The target is an MJ0936-family phosphoesterase from Halobacillus: MKRMAVMTDVHGNIYALQAVLRDIRKQHVDRLYCMGDIIGIGPFSNQVCEWFYSLKDTEIVRGNHDEAVLALINGEPYPESRINVQEHHQWVADRLYKRYAKWMERLPRQIVTKIEARTFQFTHYPMDTKSSLLPISEDPFDQLVPPNGENFSQLDGLEAETVLCFGHDHDVHHFSMNERVFFNPGSLGCYDEPYARYGIIEIDGRKVRFMKRRVPYPMDTYVEHLNRIDFPRKEVILKLFQKNRRTHHDTTEAHRISSNHYNE

The starting binder is a nanobody (VHH): QLQLVESGGGLVQAGGSLRLSCTASGRTYIMGWFRQGPGKEREFVARISRNGIRKYYADSVKGRFTISRDNAKNTLYLQMNSLKSEDTAVYYCAAVRSLGFGPGVEYESWGKGTRVTVSS

Here is the predicted structure of the unmutated complex.
Amino acid sequence: MKRMAVMTDVHGNIYALQAVLRDIRKQHVDRLYCMGDIIGIGPFSNQVCEWFYSLKDTEIVRGNHDEAVLALINGEPYPESRINVQEHHQWVADRLYKRYAKWMERLPRQIVTKIEARTFQFTHYPMDTKSSLLPISEDPFDQLVPPNGENFSQLDGLEAETVLCFGHDHDVHHFSMNERVFFNPGSLGCYDEPYARYGIIEIDGRKVRFMKRRVPYPMDTYVEHLNRIDFPRKEVILKLFQKNRRTHHDTTEAHRISSNHYNE
Amino acid sequence: QLQLVESGGGLVQAGGSLRLSCTASGRTYIMGWFRQGPGKEREFVARISRNGIRKYYADSVKGRFTISRDNAKNTLYLQMNSLKSEDTAVYYCAAVRSLGFGPGVEYESWGKGTRVTVSS
């Protein structure tokens, strides 16, 4: 039997990450997998990177925010789809330590490995074969189809009986289609309740069990710290943590983060 | 305000072909075709990624319809072959202009539609 922690979309939330890492130490896991977007949105990129840079028995893939920031650092084309948040990514790029940028450049986009009797794939978002070689400026991680069994049945390149762990969509997803299992534990760093989310996967031969964990963390302290920092698009980012406490906000619902859409 | 203008609709015999176009007034990210037949709800037909590499089709049109785009012209196309009477509908172009921080895809802009009638 193997026991693994899986997490995604940390987004520079050092407070949530620290709480989750303390909880993981109690879970006796064999490995930790992170499905990317460790930076962007939250401002504590160097602090989050330092943890992952030094952690043992940890596998990490790049997410779209990670790659967008790296593109700016390296003078490479930036994804036009994200032009409205490019100033924020530039602010992150200007402040990311060079050792973490170089380390992130070496991370893969996906990990495919056999654990016990099952194939596991860890990726930020499932990519068909054509997309897997595209630069970040061509949106290889785009969510052209929302994550569900019907939509993911159209993806190519997945082995039979694969367990695919993914992120990108900040909501929790857990569904099966054609003997494949798809699991997203939800964003660790971007949730409108004072809990950091991650997953535990147990595998024994071919049998796989999923545990969705919600770890209390000092979200009010995190938000207070955000308010003290001057960075681009802060007002939009703060709203990610206010949705449970607020009346509806009709100016942002059309294309913004929709964690409450998960339950519908 | 992003504007989408469809063209190319008309009357066509069953088994025939028709090509729809949709011109956008500016840059778009994801684009798609939807349709609404007589007495029916609006339904998904096809969508295409910005770079044109990823394409998805409703089961009812797979193998008969091809979606494509020309980003230099801000134009979306739908090539419709082997048309059936069930394809009779008003066809709508839809677009996502750009993303913010999040991953979600919701169509923000819609055209007025172009009518396709398939006669037997």

Residues are numbered sequentially along each chain, not by an antibody scheme. The site is mostly loops. The binder's CDR1 lies near target E80 and D139, CDR2 gathers around target L144, and CDR3 follows target S81 and R82 toward a largely hydrophobic pocket. All structures and outcomes here are computed predictions, plausible but not verified by measurement. Each variant is built on the incumbent, the best design so far, and compared with it.

## Variant 1: R27T and F101D

Binder R27 forms a salt bridge with target E80, while F101 occupies the pocket lined by target I41, H65, V85, H88, R233, V236 and I237. The variant scores far below the incumbent and cannot be placed reliably. Burying a carboxylate is probably costly, though losing the salt bridge may also matter.

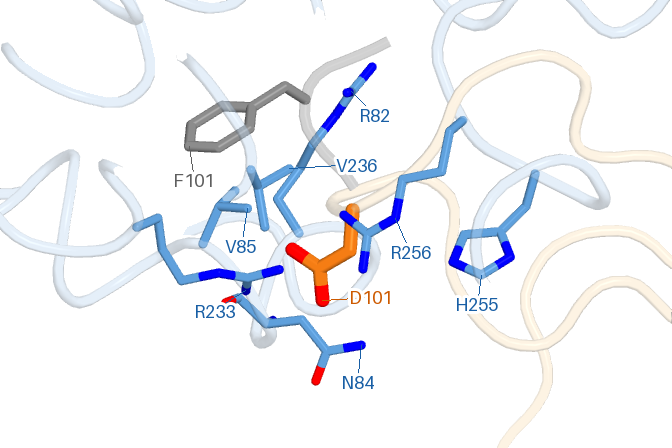
F101D laid onto the earlier pose near target R82, V85 and V236, with the old side chain gray, the new one orange and target residues blue. In every panel, a dashed line is a polar contact in that particular model; the description keeps to bonds found in a majority of the models.

## Variant 2: Y29F

Binder Y29 rests against target S81 and D139. Removing its hydroxyl scores about level with the incumbent, which stays. F29 keeps those neighbours and adds target D142, suggesting that the hydroxyl is dispensable here.

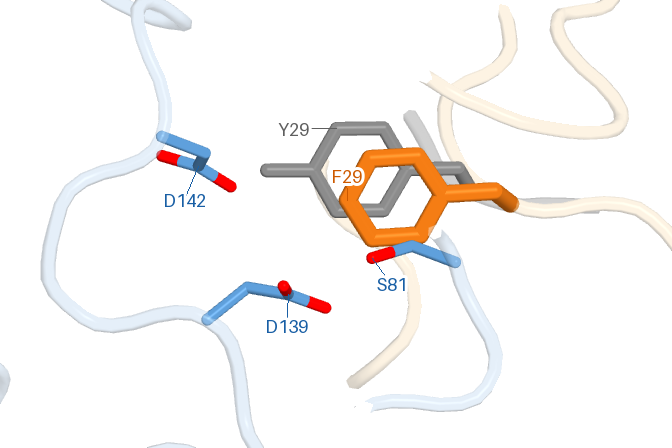
Y29F beside target S81, D139 and D142.

## Variant 3: N51R and Y56N

Binder N51 hydrogen-bonds to the backbone of target E138, and Y56 lies against target L144, V145 and Q154. Together the substitutions score below the incumbent, with no dependable pose. Either a disrupted hydrogen bond or lost aromatic packing could be responsible.

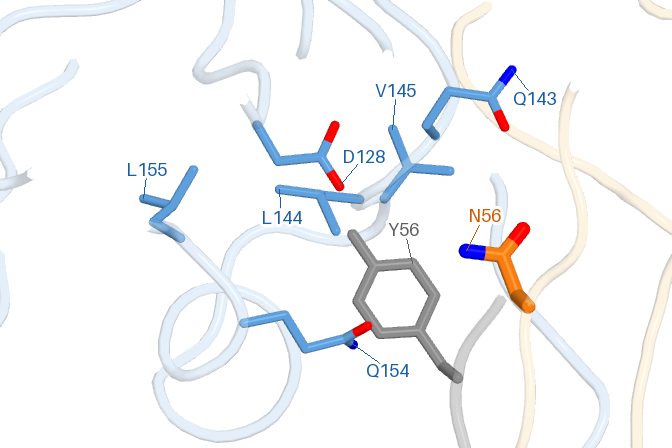
Y56N near target L144, V145 and Q154.

## Variant 4: R27I and F101Y

These substitutions again replace the arginine paired with target E80 and the phenylalanine in the pocket. The result scores far below the incumbent, and its placement is uncertain. The pocket may not accommodate an extra hydroxyl, but that effect cannot be separated from R27I.

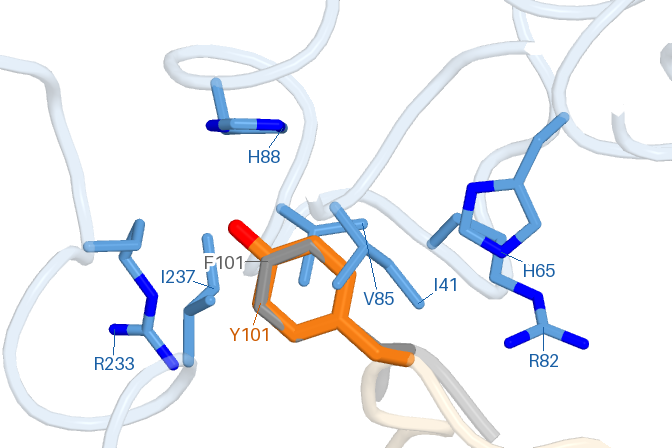
F101Y among target I41, H65, H88 and I237.

## Variant 5: N51Y

Binder N51, the partner of target E138's backbone, now changes alone. Tyrosine scores below the incumbent and yields no trustworthy pose. A small amide probably suits this close backbone approach better than a bulky side chain, which would also fit variant 3.

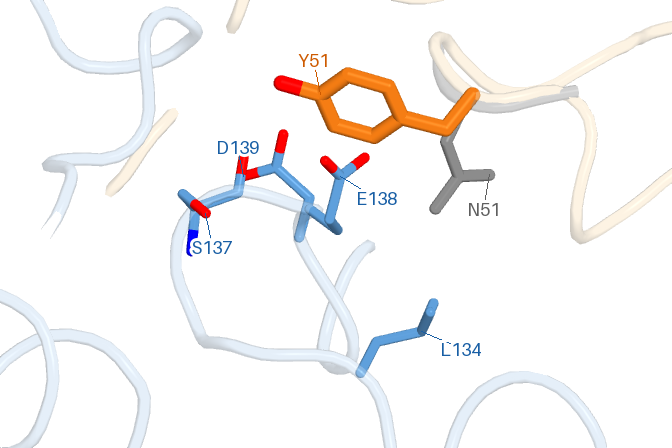
N51Y laid onto the earlier pose near target L134 and E138.

## Variant 6: R27K and R47W

Binder R27 pairs with target E80, while R47 lies against target L144 and hydrogen-bonds to its backbone. This pair scores far below the incumbent, leaving the binding geometry unresolved. Lysine retains a positive charge, whereas tryptophan lacks arginine's flexible reach, so R47W is the more drastic change, but neither is tested alone.

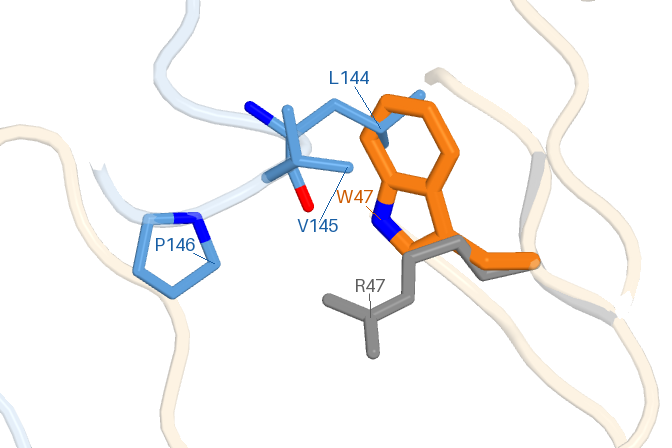
R47W laid onto the earlier pose beside target L144, V145 and P146.

## Variant 7: L99V and G104R

Binder L99 touches target R82 and shares a backbone hydrogen bond with target S81. Binder G104 only grazes target Q143. The variant scores above the incumbent, and both substitutions are carried forward.

V99 preserves the backbone bond, and R104 forms salt bridges with target D169 and D171, although binder R54 loses its bridge to target D142. Complementing the acidic patch is the likeliest benefit, but valine may contribute too.

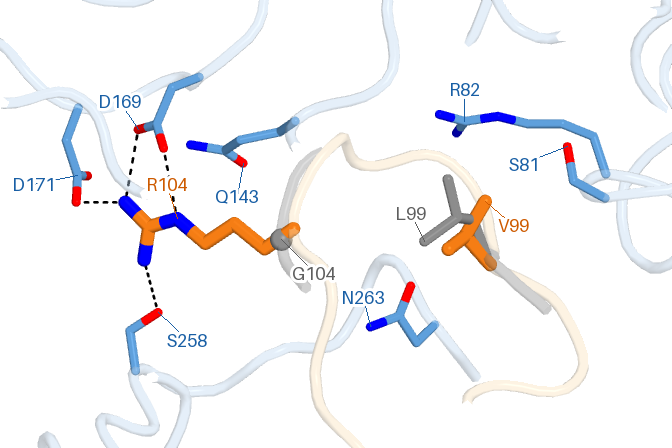
L99V and G104R with target S81, R82, D169 and D171.

## Variant 8: F101T

Binder F101 fills the pocket while its backbone hydrogen-bonds to target H65, R82 and Y262. Threonine scores far below the incumbent, and no reliable pose emerges. This lone substitution implicates the ring directly: a small polar side chain probably leaves the pocket underfilled.

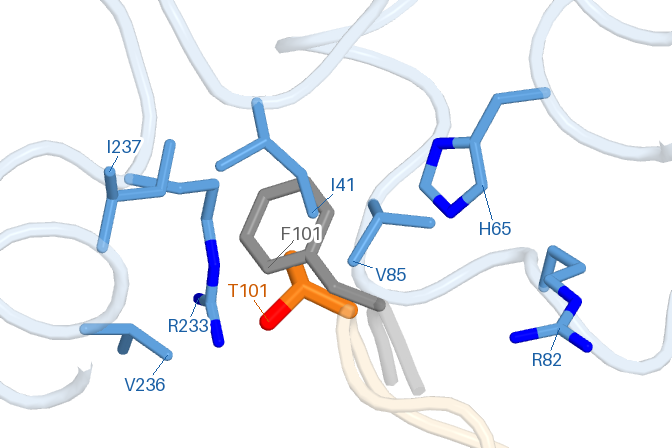
F101T among target I41, H65, V85, V236 and I237.

## Variant 9: V105F

In the incumbent, binder V105 makes only glancing contact with target Q143. Phenylalanine scores above valine and is kept. It too just brushes Q143, while binder Y29 loses a hydrogen bond to target D142 and binder I53 loses contact with target L134. The contacts do not explain the gain.

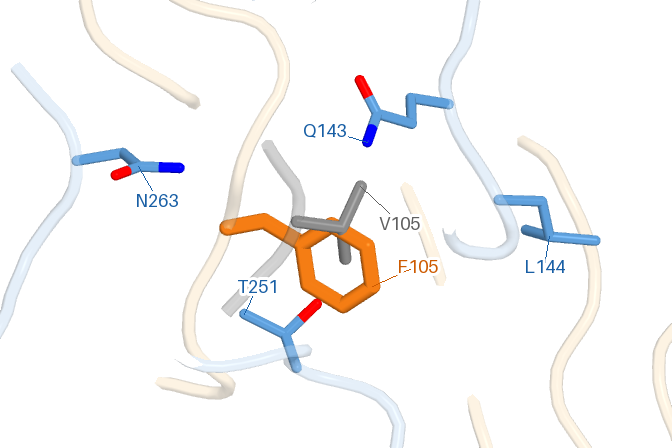
V105F near target Q143 and L144.

## Variant 10: G100K

The backbone of binder G100 hydrogen-bonds to target R82. With lysine here, the design scores far below the incumbent and has no well-defined placement. The loop may need glycine's small size or unusual backbone angles to seat neighbouring F101.

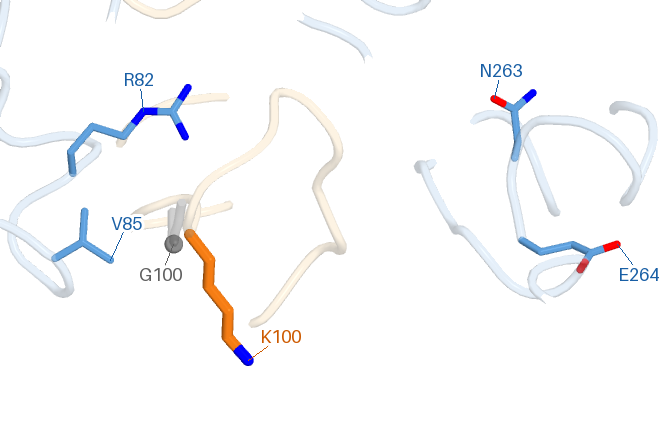
G100K near target R82 and V85.

## Variant 11: R54K and S98A

Binder R54 hydrogen-bonds to the backbone of target D142 and leans on target L144. Binder S98 touches target S81 and hydrogen-bonds to target N84. The combination scores far above the incumbent and replaces it.

The pose shifts. K54 keeps arginine's contacts and adds a hydrogen bond to the backbone of target P140, binder Y56 settles against L144, and A98 only skims the target. Lysine may fit the backbone carbonyls better, or alanine may let the binder reseat. Neither can be credited alone.

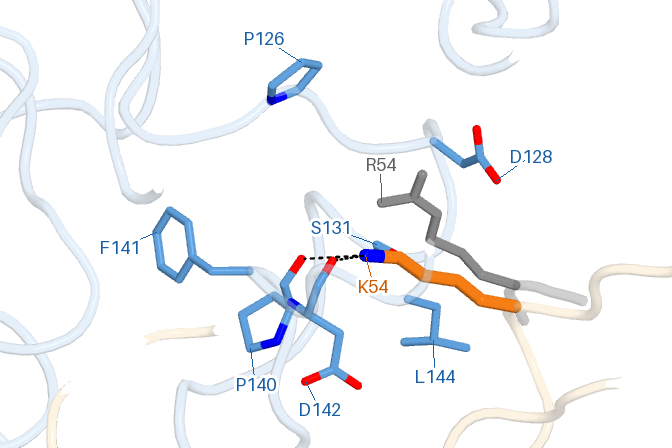
R54K beside target P140, D142 and L144.

## Variant 12: E108W

Binder E108 has no consistent contact with the target. Tryptophan scores far below the incumbent. W108 reaches target I257 and the pose moves, so the large ring may pull the binder out of a better arrangement, though the contacts leave the cause unclear.

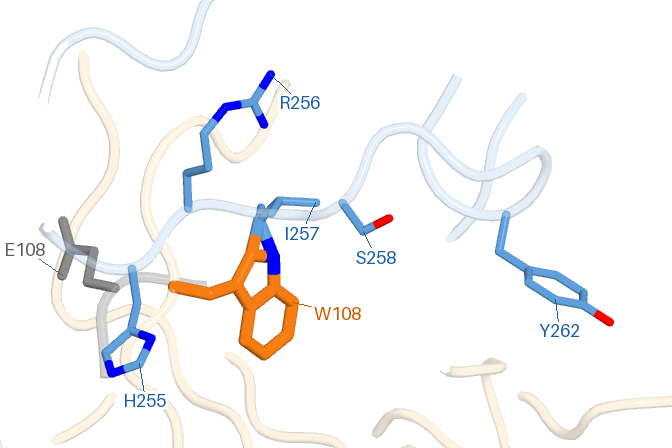
E108W near target R256, I257 and S258.

## Variant 13: P103T and E106L

Binder P103 sits against target Q143, H168 and D169, while E106 has no stable target partner. The variant scores below the incumbent.

T103 hydrogen-bonds to Q143, and L106 meets target T251 and H261. However, binder S49 and Y56 lose contact with target L144, and R104 loses its bridge to D169. These losses may outweigh the gains, perhaps because proline helps shape the loop.

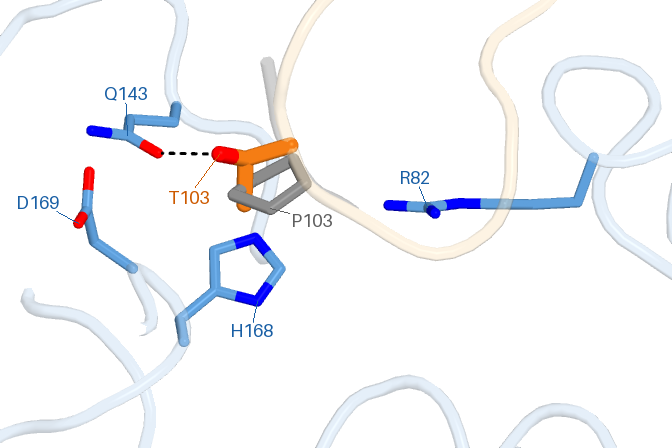
P103T beside target Q143, H168 and D169.

## Variant 14: R27T and Y29K

Binder R27 pairs with target E80. Binder Y29 contacts target S81, D139 and D142, hydrogen-bonding to D142. Replacing both scores far below the incumbent.

K29 gains a salt bridge to D142, but T27 scarcely reaches E80, the pose shifts, and binder N51 loses its bond to target E138. The new charge pair apparently cannot offset the combined disruption.

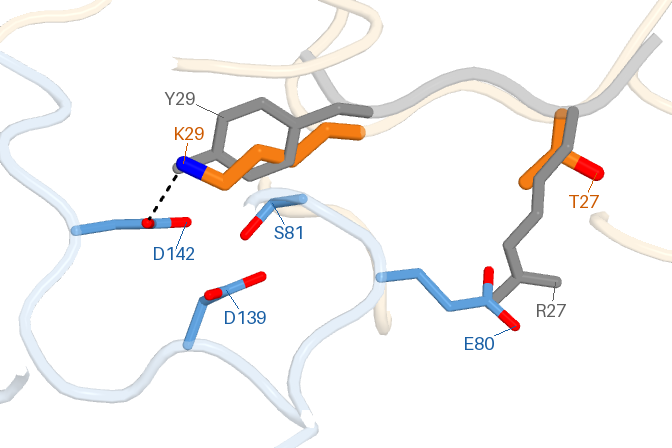
Y29K and R27T with target E80, S81, D139 and D142.

## What this target wants

The best design is variant 11, which carries R54K, S98A, L99V, G104R and V105F and scores far above the start, with a confidently predicted interface: QLQLVESGGGLVQAGGSLRLSCTASGRTYIMGWFRQGPGKEREFVARISRNGIKKYYADSVKGRFTISRDNAKNTLYLQMNSLKSEDTAVYYCAAVRAVGFGPRFEYESWGKGTRVTVSS

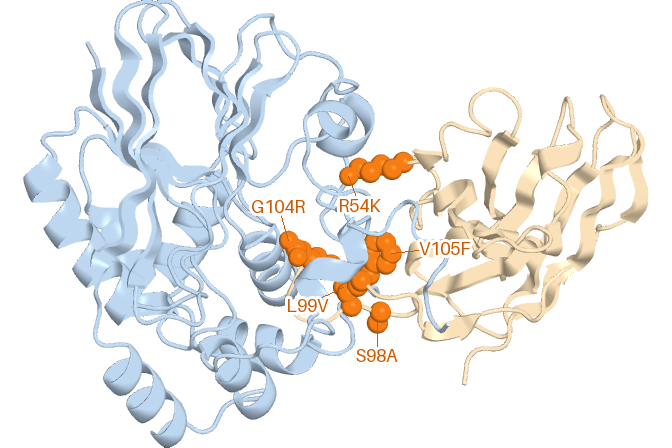
The final complex, with the target pale blue, the binder pale orange and side chains that differ from the start as orange spheres.

The predictions favor a CDR3 that places F101 in the hydrophobic pocket, flanked by glycines whose backbones engage target R82. They favor V99 together with a positive R104 facing target D169 and D171, and an aromatic F105, which in the final model rests on target L144.

In CDR2, they favor a small amide at 51 and lysine at 54, the latter tested only with A98, to bond with the target's backbone. Binder I30, R47, S49 and Y56 surround target L144. In CDR1, either tyrosine or phenylalanine serves at 29, and keeping R27 opposite target E80 is prudent, although it never changes alone.

The predictions argue against replacing F101, adding bulk at 51, 100 or 108, and trading established contacts around target L144 and D169 for new ones on the target's C-terminal tail.